# Variants of a minibinder against serine/threonine protein phosphatase 1

Our target is serine/threonine protein phosphatase 1 from Pseudomonadota.

Here is its sequence: MIGNWLARRKSSNAGPTASVPPGTVVWTVGDIHGRLDLLRPLLSAILEDFGRSAGARKVLIFLGDYVDRGPESKGVIDLLCRLADGGGVETIFLRGNHEDRMAAFLEDPGIGPTWCDYGGREALRSYGVTAPADRADKEAWAAASASLNAALSDRHRVFLRDLQYSVSVGDYFFVHAGARPGVPLDQQSRHDMMWIRQSFLDDGRTFEKIVVHGHTPADDIQSDHRRLGLDTGAYATGVLTAVRLEAAEREALQTAMTGSGVELWRSEVETIRSAKRSAR

And here is the starting minibinder: MEKLLQSGLVKAKRPDGKFEYVDYYVYLDANGRIKVADLSPDDGKQIVMSPEEFVKKFNVTKKDIGLPE

Co-folded model of the target and the binder:
């Protein structure tokens, strides 16, 4: 596998030398959280860029958190399913903690109150299901779970079932939340891959690959010697972020809300380094 | 008895001048008191506090988390 030959290199001076394999173009998308209005124009621009790219392999990687909080969880899953079924681009869908909670709720109504702490009410509403107001009303949660099960298409069930936990392409390791420092990337727990925050964000230790992740919102793209963070809080900010990776290049594409709708902005990804940054 | 009132994302300014986004939810506890859960810790842990403690911790306002002044 071409990615494996890159993984055998020593991980020194990482950031600027990290690359995807020759002939590969990757687009990767951060947390969407039901913002179909942002996803549509972003995805359209990504597909146009793929159409102009000469590479032999074109991969679109979604980092998880498609549902909850925003208004159109069902619509987002619908669009992603149609994209996957269209066959024009290799698509990879990672499992976010929000999809994990939603899937668990289908089998265990007791998950409902916790899931709705994380914004599951909006996902339920997008499927025509009203979340119970009383967290302790077990019968109401059982009814809501049954209603969601009835409303969910077989295609959406397959989508949720088939979500991956991680994927590697070249020098990049894609995961929803991050990785536990000091643990090899191929030994990361599923829980950490969907839930980790401070233990990953606050520890400067390097990994075998650059960790590309969402899950923890930041004011803008977070790029340093060990990670590339794409969660820009789209459901609250209107900024949905994607990054294009080709060779060693990293280019961002982000939505912006305007009075007339949604616009797209392009920029180069800046890497934040330690105090020992090299002079010009 | 415990009732979720809302959840959301609030933008907070750290003492170092950087911004962070804090996931939270607001609920009514079994004693009828309003509580706020800070959802930012690892592993899905929740730090529960009063609205007054939350707004002070993150230098935000009650309005920022959907509560009356």
């Amino acid at each position: 596998m071409i990615g494996n030959w890159l993984a055998r290199r020593k991980s020194s001076n990482a950031g600027p030398t990290a690359s995807v394999p020759p002939g590969t173009v990757v687009w990767t998308v951060g947390d969407i959280h039901g913002r179909l209005d942002l996803l549509r124009p972003l995805l359209s621009a990504i597909l146009e860029d793929f159409g102009r790219s000469a590479g032999a392999r074109k991969v679109l990687i979604f980092l998880g958190d498609y549902v909850d909080r925003g208004p159109e969880s069902k619509g987002v899953i619908d669009l992603l399913c149609r994209l996957a079924d269209g066959g024009g681009v290799e698509t990879i869908f990672l499992r976010g903690n929000h999809e994990d909670r939603m899937a668990a709720f289908l089998e265990d109504p007791g998950i409902g109150p916790t899931w709705c702490d994380y914004g599951g009410r909006e996902a339920l509403r997008s499927y025509g299901v009203t979340a119970p107001a009383d967290r302790a009303d077990k019968e109401a949660w059982a009814a809501a779970s049954a209603s969601l099960n009835a409303a969910l298409s077989d295609r959406h069930r397959v989508f949720l079932r088939d979500l991956q936990y991680s994927v590697s392409v070249g020098d990049y390791f894609f995961v929803h939340a991050g990785a536990r420092p000091g643990v090899p990337l191929d030994q990361q727990s599923r829980h950490d891959m969907m839930w980790i925050r401070q233990s990953f964000l606050d520890d400067g230790r390097t990994f075998e690959k650059i960790v590309v992740h969402g899950h923890t919102p930041a004011d803008d793209i977070q790029s340093d010697h060990r990670r590339l963070g794409l969660d820009t809080g789209a459901y609250a900010t209107g900024v949905l972020t994607a990054v294009r990776l080709e060779a060693a290049e990293r280019e961002a594409l982000q939505t912006a809300m305007t009075g007339s709708g949604v616009e797209l902005w392009r920029s180069e990804v800046e890497t934040i380094r330690s105090a020992k940054r090299s002079a010009r | 008895m415990e009732k979720l009132l809302q959840s959301g994302l609030v933008k907070a300014k750290r003492p170092d001048g950087k911004f962070e986004y804090v996931d939270y939810y607001v609920y009514l506890d079994a004693n009828g008191r309003i509580k706020v859960a800070d959802l930012s810790p690892d592993d899905g842990k929740q730090i529960v506090m009063s609205p007054e403690e939350f707004v002070k911790k993150f230098n935000v306002t009650k309005k920022d988390i959907g509560l009356p002044e």

All the structures and binding effects I describe are computed, and none is measured.

## Lys3Ile, Leu4Phe and Tyr25Ala

What happens to predicted binding with Lys3Ile, Leu4Phe and Tyr25Ala is that it goes up sharply. The starting binder cannot be reliably placed on the target, but this mutant can. On its first strand, Ile3 rests against target Asp134, and Phe4 against target Arg121 and Arg135. On its second, Ala25 meets target Asp117.

Perhaps trimming a ring to a methyl group lets the binder settle in, though I can't separate the changes. All three go forward as the best design so far.

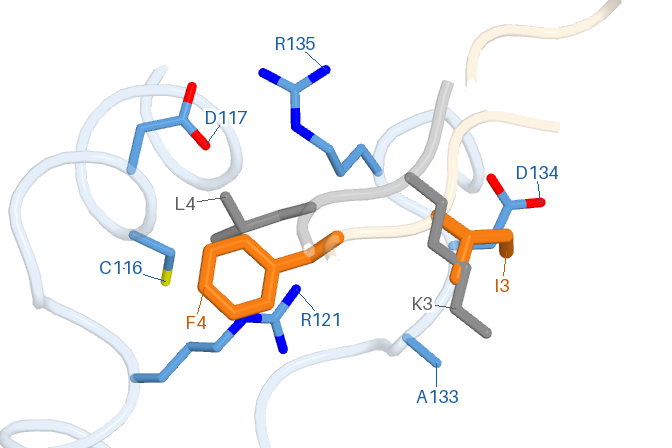
Leu4Phe and Lys3Ile appear with target Arg121, Asp134 and Arg135, with old side chains gray, new ones orange and target residues blue. These views use one predicted model apiece and draw its polar contacts as dashes; the description keeps to bonds found in a majority of the models.

## Phe4Leu and Ser7Thr

Next come Phe4Leu and Ser7Thr; relative to the best design so far, modelled binding improves. Binder Leu4 keeps target Arg121 and trades Arg135 for Cys116. Where binder Ser7 only grazes the surface, Thr7 lies against target Asp117.

Leucine may fit more neatly than a ring, or threonine's extra methyl may fill a gap. We carry both forward.

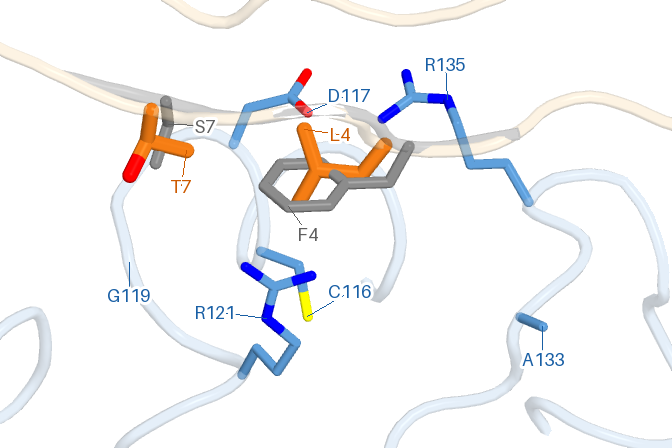
Phe4Leu and Ser7Thr are shown with target Cys116, Asp117, Arg121 and Arg135.

## Ile3Lys and Tyr27Ile

The mutant with Ile3Lys and Tyr27Ile, compared with the best design so far, is predicted to enhance affinity. The contacts don't tell us why. Either residue at binder position 3 merely brushes the target, and Ile27, on the second strand, leans on target Arg135 as the tyrosine does. Some contacts elsewhere even disappear. Both changes stay.

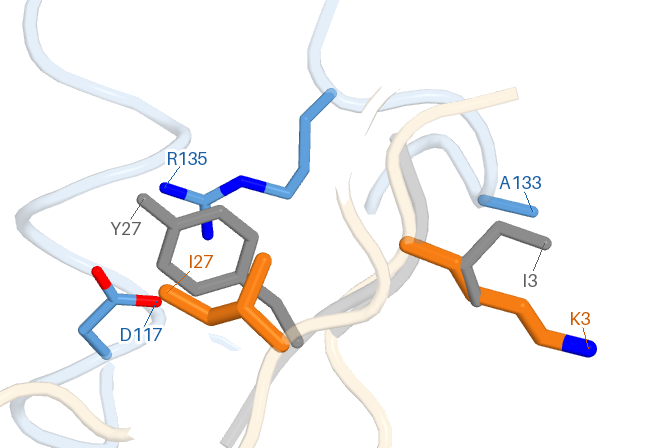
Here are Tyr27Ile and Ile3Lys with target Asp117, Ala133 and Arg135.

## Tyr21Gln, Ala25Ile and Asp43Ala

Computed binding after Tyr21Gln, Ala25Ile and Asp43Ala is far worse than that of the best design so far, and no reliable complex emerges. Before the changes, binder Tyr21 lies across the target's Pro217, Ala218 and Asp219 loop and hydrogen-bonds to that aspartate.

Glutamine lacks that flat ring, and isoleucine may crowd target Asp117. Binder Asp43 uses its backbone to bond to target His191, so its side chain's role is less clear. We keep none of these.

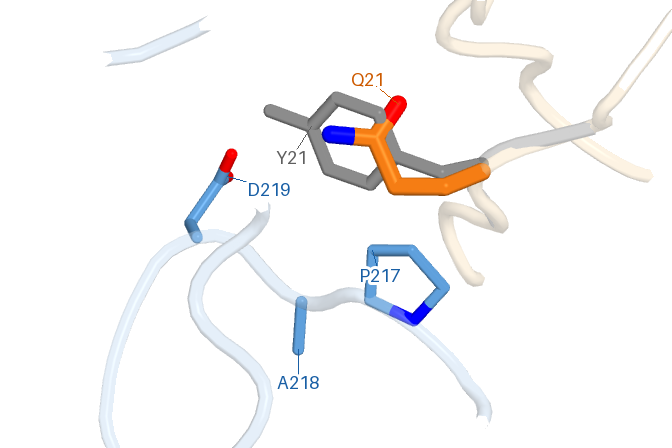
Tyr21Gln is laid onto the earlier design's pose beside target Pro217, Ala218 and Asp219.

## Thr7Ser and Asp43Thr

I'd call Thr7Ser with Asp43Thr about neutral for predicted binding. Binder Ser7 loosens the contact with target Asp117. In the binder's loop, Thr43 preserves the backbone hydrogen bond to target His191, while Asp42 gains contacts with target His191 and Ile196.

Both positions seem to have some latitude, unless a gain masks a loss. The best design so far stands.

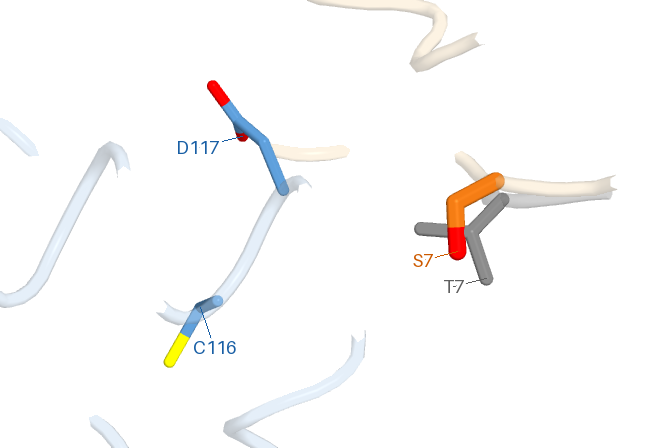
Thr7Ser appears beside target Cys116 and Asp117.

## Leu4Met, Lys11His and Ala25Tyr

With Leu4Met, Lys11His and Ala25Tyr, predicted binding goes down steeply. Binder Met4 still touches target Asp117 but loses leucine's hold on Cys116 and Arg121. At binder position 11, a salt bridge to target Asp219 becomes a hydrogen bond, as we might expect from a shorter, mostly uncharged histidine.

Binder Tyr25 still meets target Asp117, though its bulk may be awkward there. We leave this mutant behind.

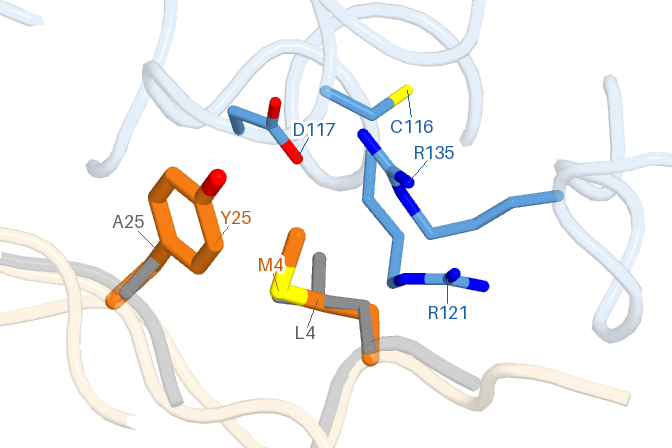
Leu4Met and Ala25Tyr are drawn with target Cys116, Asp117, Arg121 and Arg135.

## Leu4His, Asp23Asn and Ala25Lys

Now take Leu4His, Asp23Asn and Ala25Lys; against the best design so far, modelled binding deteriorates badly, with no trustworthy placement. Binder Asp23 ordinarily forms a salt bridge with target Arg69 and a hydrogen bond with target Tyr235, and asparagine cannot supply the charge.

The other changes replace nonpolar contacts near target Asp117 with a polar ring and a long, charged chain. Any could be responsible, and all are dropped.

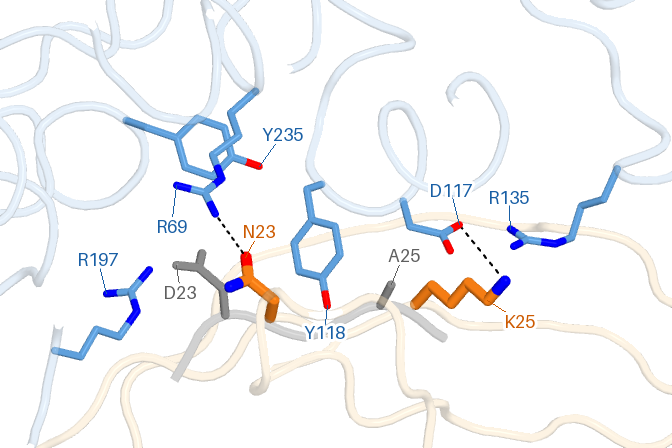
Asp23Asn and Ala25Lys appear with target Arg69, Asp117, Tyr118 and Tyr235.

## Glu2Tyr, Lys3Tyr and Leu4Glu

Together, Glu2Tyr, Lys3Tyr and Leu4Glu are predicted to reduce affinity greatly. Binder Glu2 lies against target Arg135, their backbones hydrogen-bonded, whereas neither new tyrosine makes a lasting contact.

Binder Glu4 does gain a salt bridge to target Arg121, but it also brings negative charge close to target Asp117. Between opposite charges, a neutral leucine may be the easier fit. We keep the earlier residues.

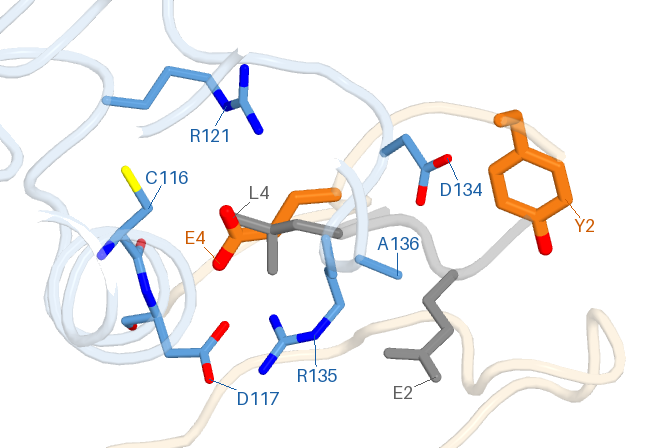
Leu4Glu and Glu2Tyr are shown with target Cys116, Asp117, Arg121 and Arg135.

## Glu2Thr and Ala25Leu

Expected binding after Glu2Thr and Ala25Leu is much worse than that of the best design so far. Without a dependable complex, I can only reason from the old contacts. Threonine may disturb the binder's backbone pairing with target Arg135, and leucine may overfill alanine's place against target Asp117. Neither goes forward.

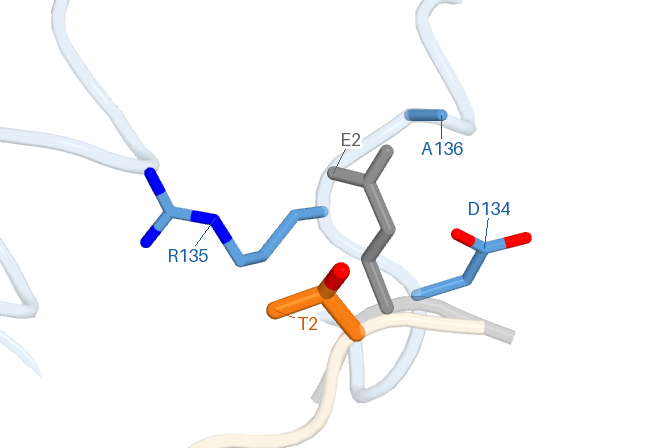
Here is Glu2Thr with target Asp134, Arg135 and Ala136.

## Leu9Glu and Leu39Lys

I'd call Leu9Glu with Leu39Lys a loser for predicted binding. On the binder's first strand, Leu9 sits against target Pro217 and Tyr235. Glutamate gives up the tyrosine and gains a salt bridge to target Arg69, while binder Asp23 loses its hydrogen bond to that same tyrosine.

In the binder's loop, Lys39 keeps target Tyr118 and adds Trp195, but puts positive charge near target Arg69. I suspect these ring-lined patches suit leucine better. Both leucines stay.

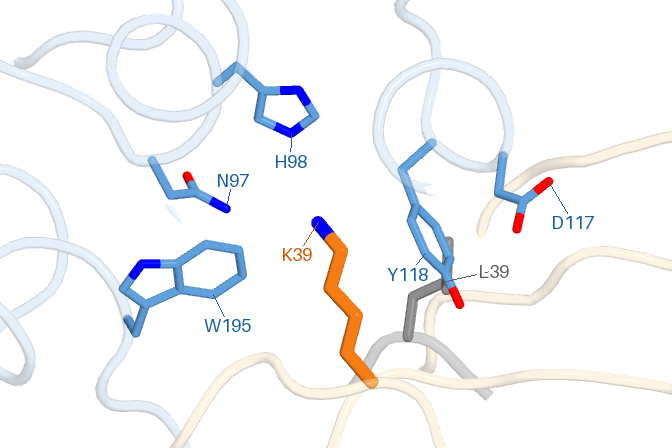
Leu39Lys appears with target Asn97, His98, Tyr118 and Trp195.

## Leu9Phe, Ala25Glu and Leu39Phe

What happens with Leu9Phe, Ala25Glu and Leu39Phe is that computed binding falls a long way. Both phenylalanines touch more residues than the leucines do, with binder Phe9 reaching target Gly233 and Thr237. Yet binder Glu25 hardly meets target Asp117, and binder Glu2 loses target Arg135.

A larger, acidic side chain beside an aspartate may push the binder out of position. Wider contact elsewhere doesn't rescue this mutant, and we set it aside.

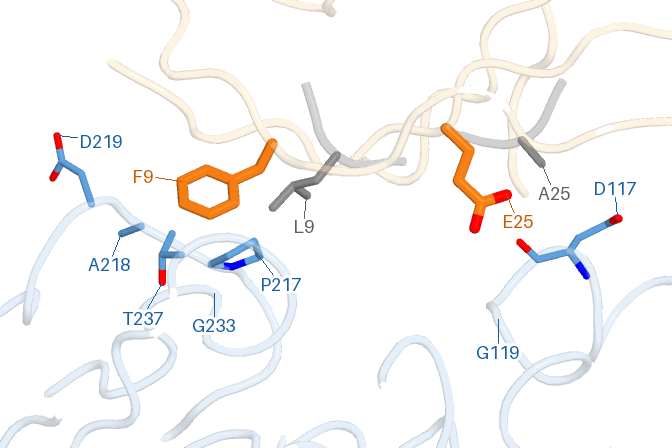
Leu9Phe and Ala25Glu are drawn with target Asp117, Pro217, Asp219, Gly233 and Thr237.

## Leu9Ile, Asp38Phe and Gln46Glu

Consider Leu9Ile, Asp38Phe and Gln46Glu; relative to the best design so far, predicted binding deteriorates. Gln46, in a binder loop, hydrogen-bonds to target Asp117. Glutamate bonds to target Tyr118 instead and places like charges together, a plausible penalty.

Binder Ile9 trades target Tyr235 for Arg69. Binder position 38, previously without a steady contact, gains a backbone hydrogen bond to target Tyr118. None of this is kept.

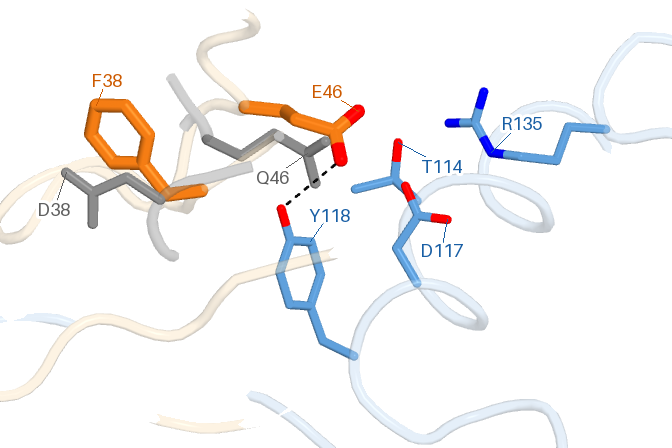
Gln46Glu and Asp38Phe appear with target Thr114, Asp117, Tyr118 and Arg135.

## Glu2Arg and Asp43Pro

Glu2Arg with Asp43Pro is predicted to reduce affinity severely, leaving no convincing bound arrangement. Both original residues make backbone hydrogen bonds, binder Glu2 to target Arg135 and binder Asp43 to target His191.

The new arginine may repel the target's, while proline, which is rigid and has no backbone amide hydrogen, may distort the loop. We discard both.

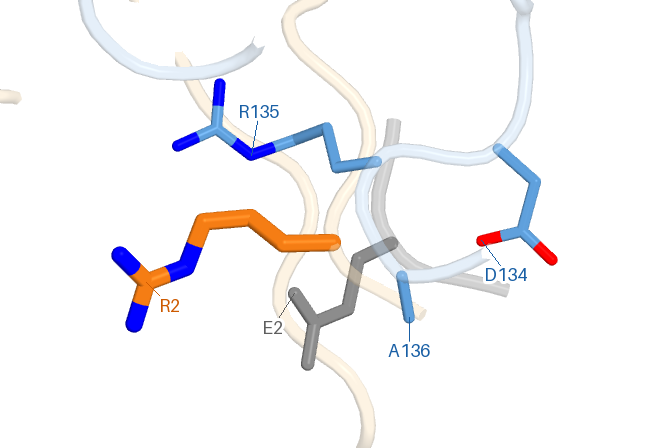
Glu2Arg is laid onto the earlier design's pose beside target Asp134, Arg135 and Ala136.

## Ile27Tyr and Asp42Trp

Modelled binding after Ile27Tyr and Asp42Trp is far below that of the best design so far. Binder Asp42 hydrogen-bonds to the backbone of target Arg197, Gln198 and Ser199, and to that serine's side chain. A small carboxylate suits such a cluster of donors. Tryptophan abandons it for target Tyr118 and Trp195.

Binder Tyr27 keeps target Arg135 and adds a hydrogen bond to target Asp117. I therefore suspect the tryptophan more, though the tyrosine may share the blame. Neither is retained.

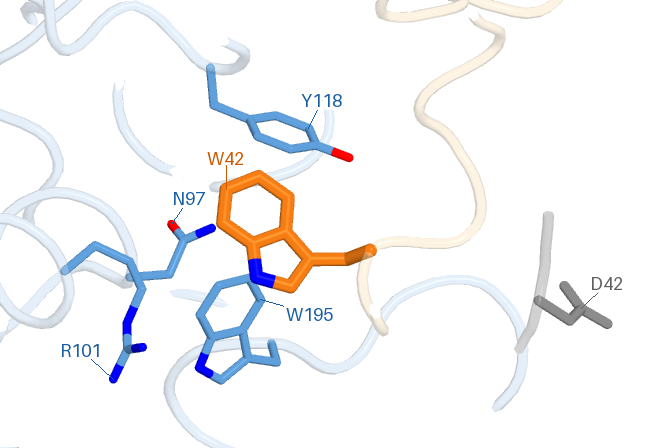
Asp42Trp appears with target Asn97, Arg101, Tyr118 and Trp195, the old binder laid onto the new pose.

## Leu9Ile, Arg14Tyr and Lys18Arg

I'd call Leu9Ile, Arg14Tyr and Lys18Arg a losing combination for predicted binding. This time binder Ile9 keeps both target Pro217 and Tyr235, and binder position 18 has no steady contact either way.

The clearest loss is the salt bridge from binder Arg14 to target Asp202, which uncharged tyrosine cannot replace. That is the likeliest cause, though it isn't tested alone. These changes are dropped.

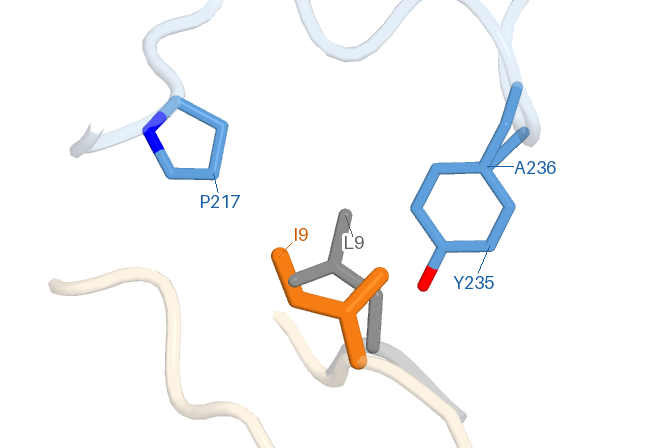
Leu9Ile is shown with target Pro217, Tyr235 and Ala236.

## Ser7Thr, Tyr25Ala and Tyr27Ile together

The best design overall is the third mutant, predicted to bind far better than the start. Positions 3 and 4 are back to lysine and leucine, so the net changes are Ser7Thr, Tyr25Ala and Tyr27Ile.

Here is its sequence: MEKLLQTGLVKAKRPDGKFEYVDYAVILDANGRIKVADLSPDDGKQIVMSPEEFVKKFNVTKKDIGLPE

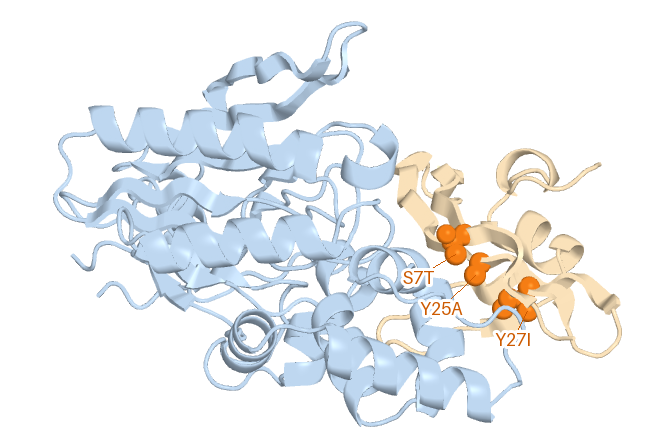
The whole final complex shows the target in pale blue and the binder in pale orange, with side chains that differ from the start as orange spheres.

So what does this target want? Because the changes always come in groups, each preference is an inference. The predictions favor aliphatic side chains on the binder: Leu4 against target Cys116, Asp117 and Arg121, Leu9 against target Pro217 and Tyr235, Ile27 against target Arg135, and Leu39 against target Tyr118. They favor a tiny Ala25 beside target Asp117, and the ring of binder Tyr21 across the target's Pro217 loop.

They also favor matched polar partners. Binder Lys11, Arg14 and Asp23 pair with target Asp219, Asp202 and Arg69, respectively. Binder Asp42 holds the target backbone from Arg197 to Ser199, and binder Glu2 pairs backbones with target Arg135. Serine at binder position 7 and threonine at 43 appear acceptable together.

The predictions argue against enlarging binder position 25, placing acids near target Asp117 at binder positions 4, 25 or 46, and putting bulk at 42 or proline at 43. Throughout, they tend to favor keeping these well-matched contacts over trading them for new ones.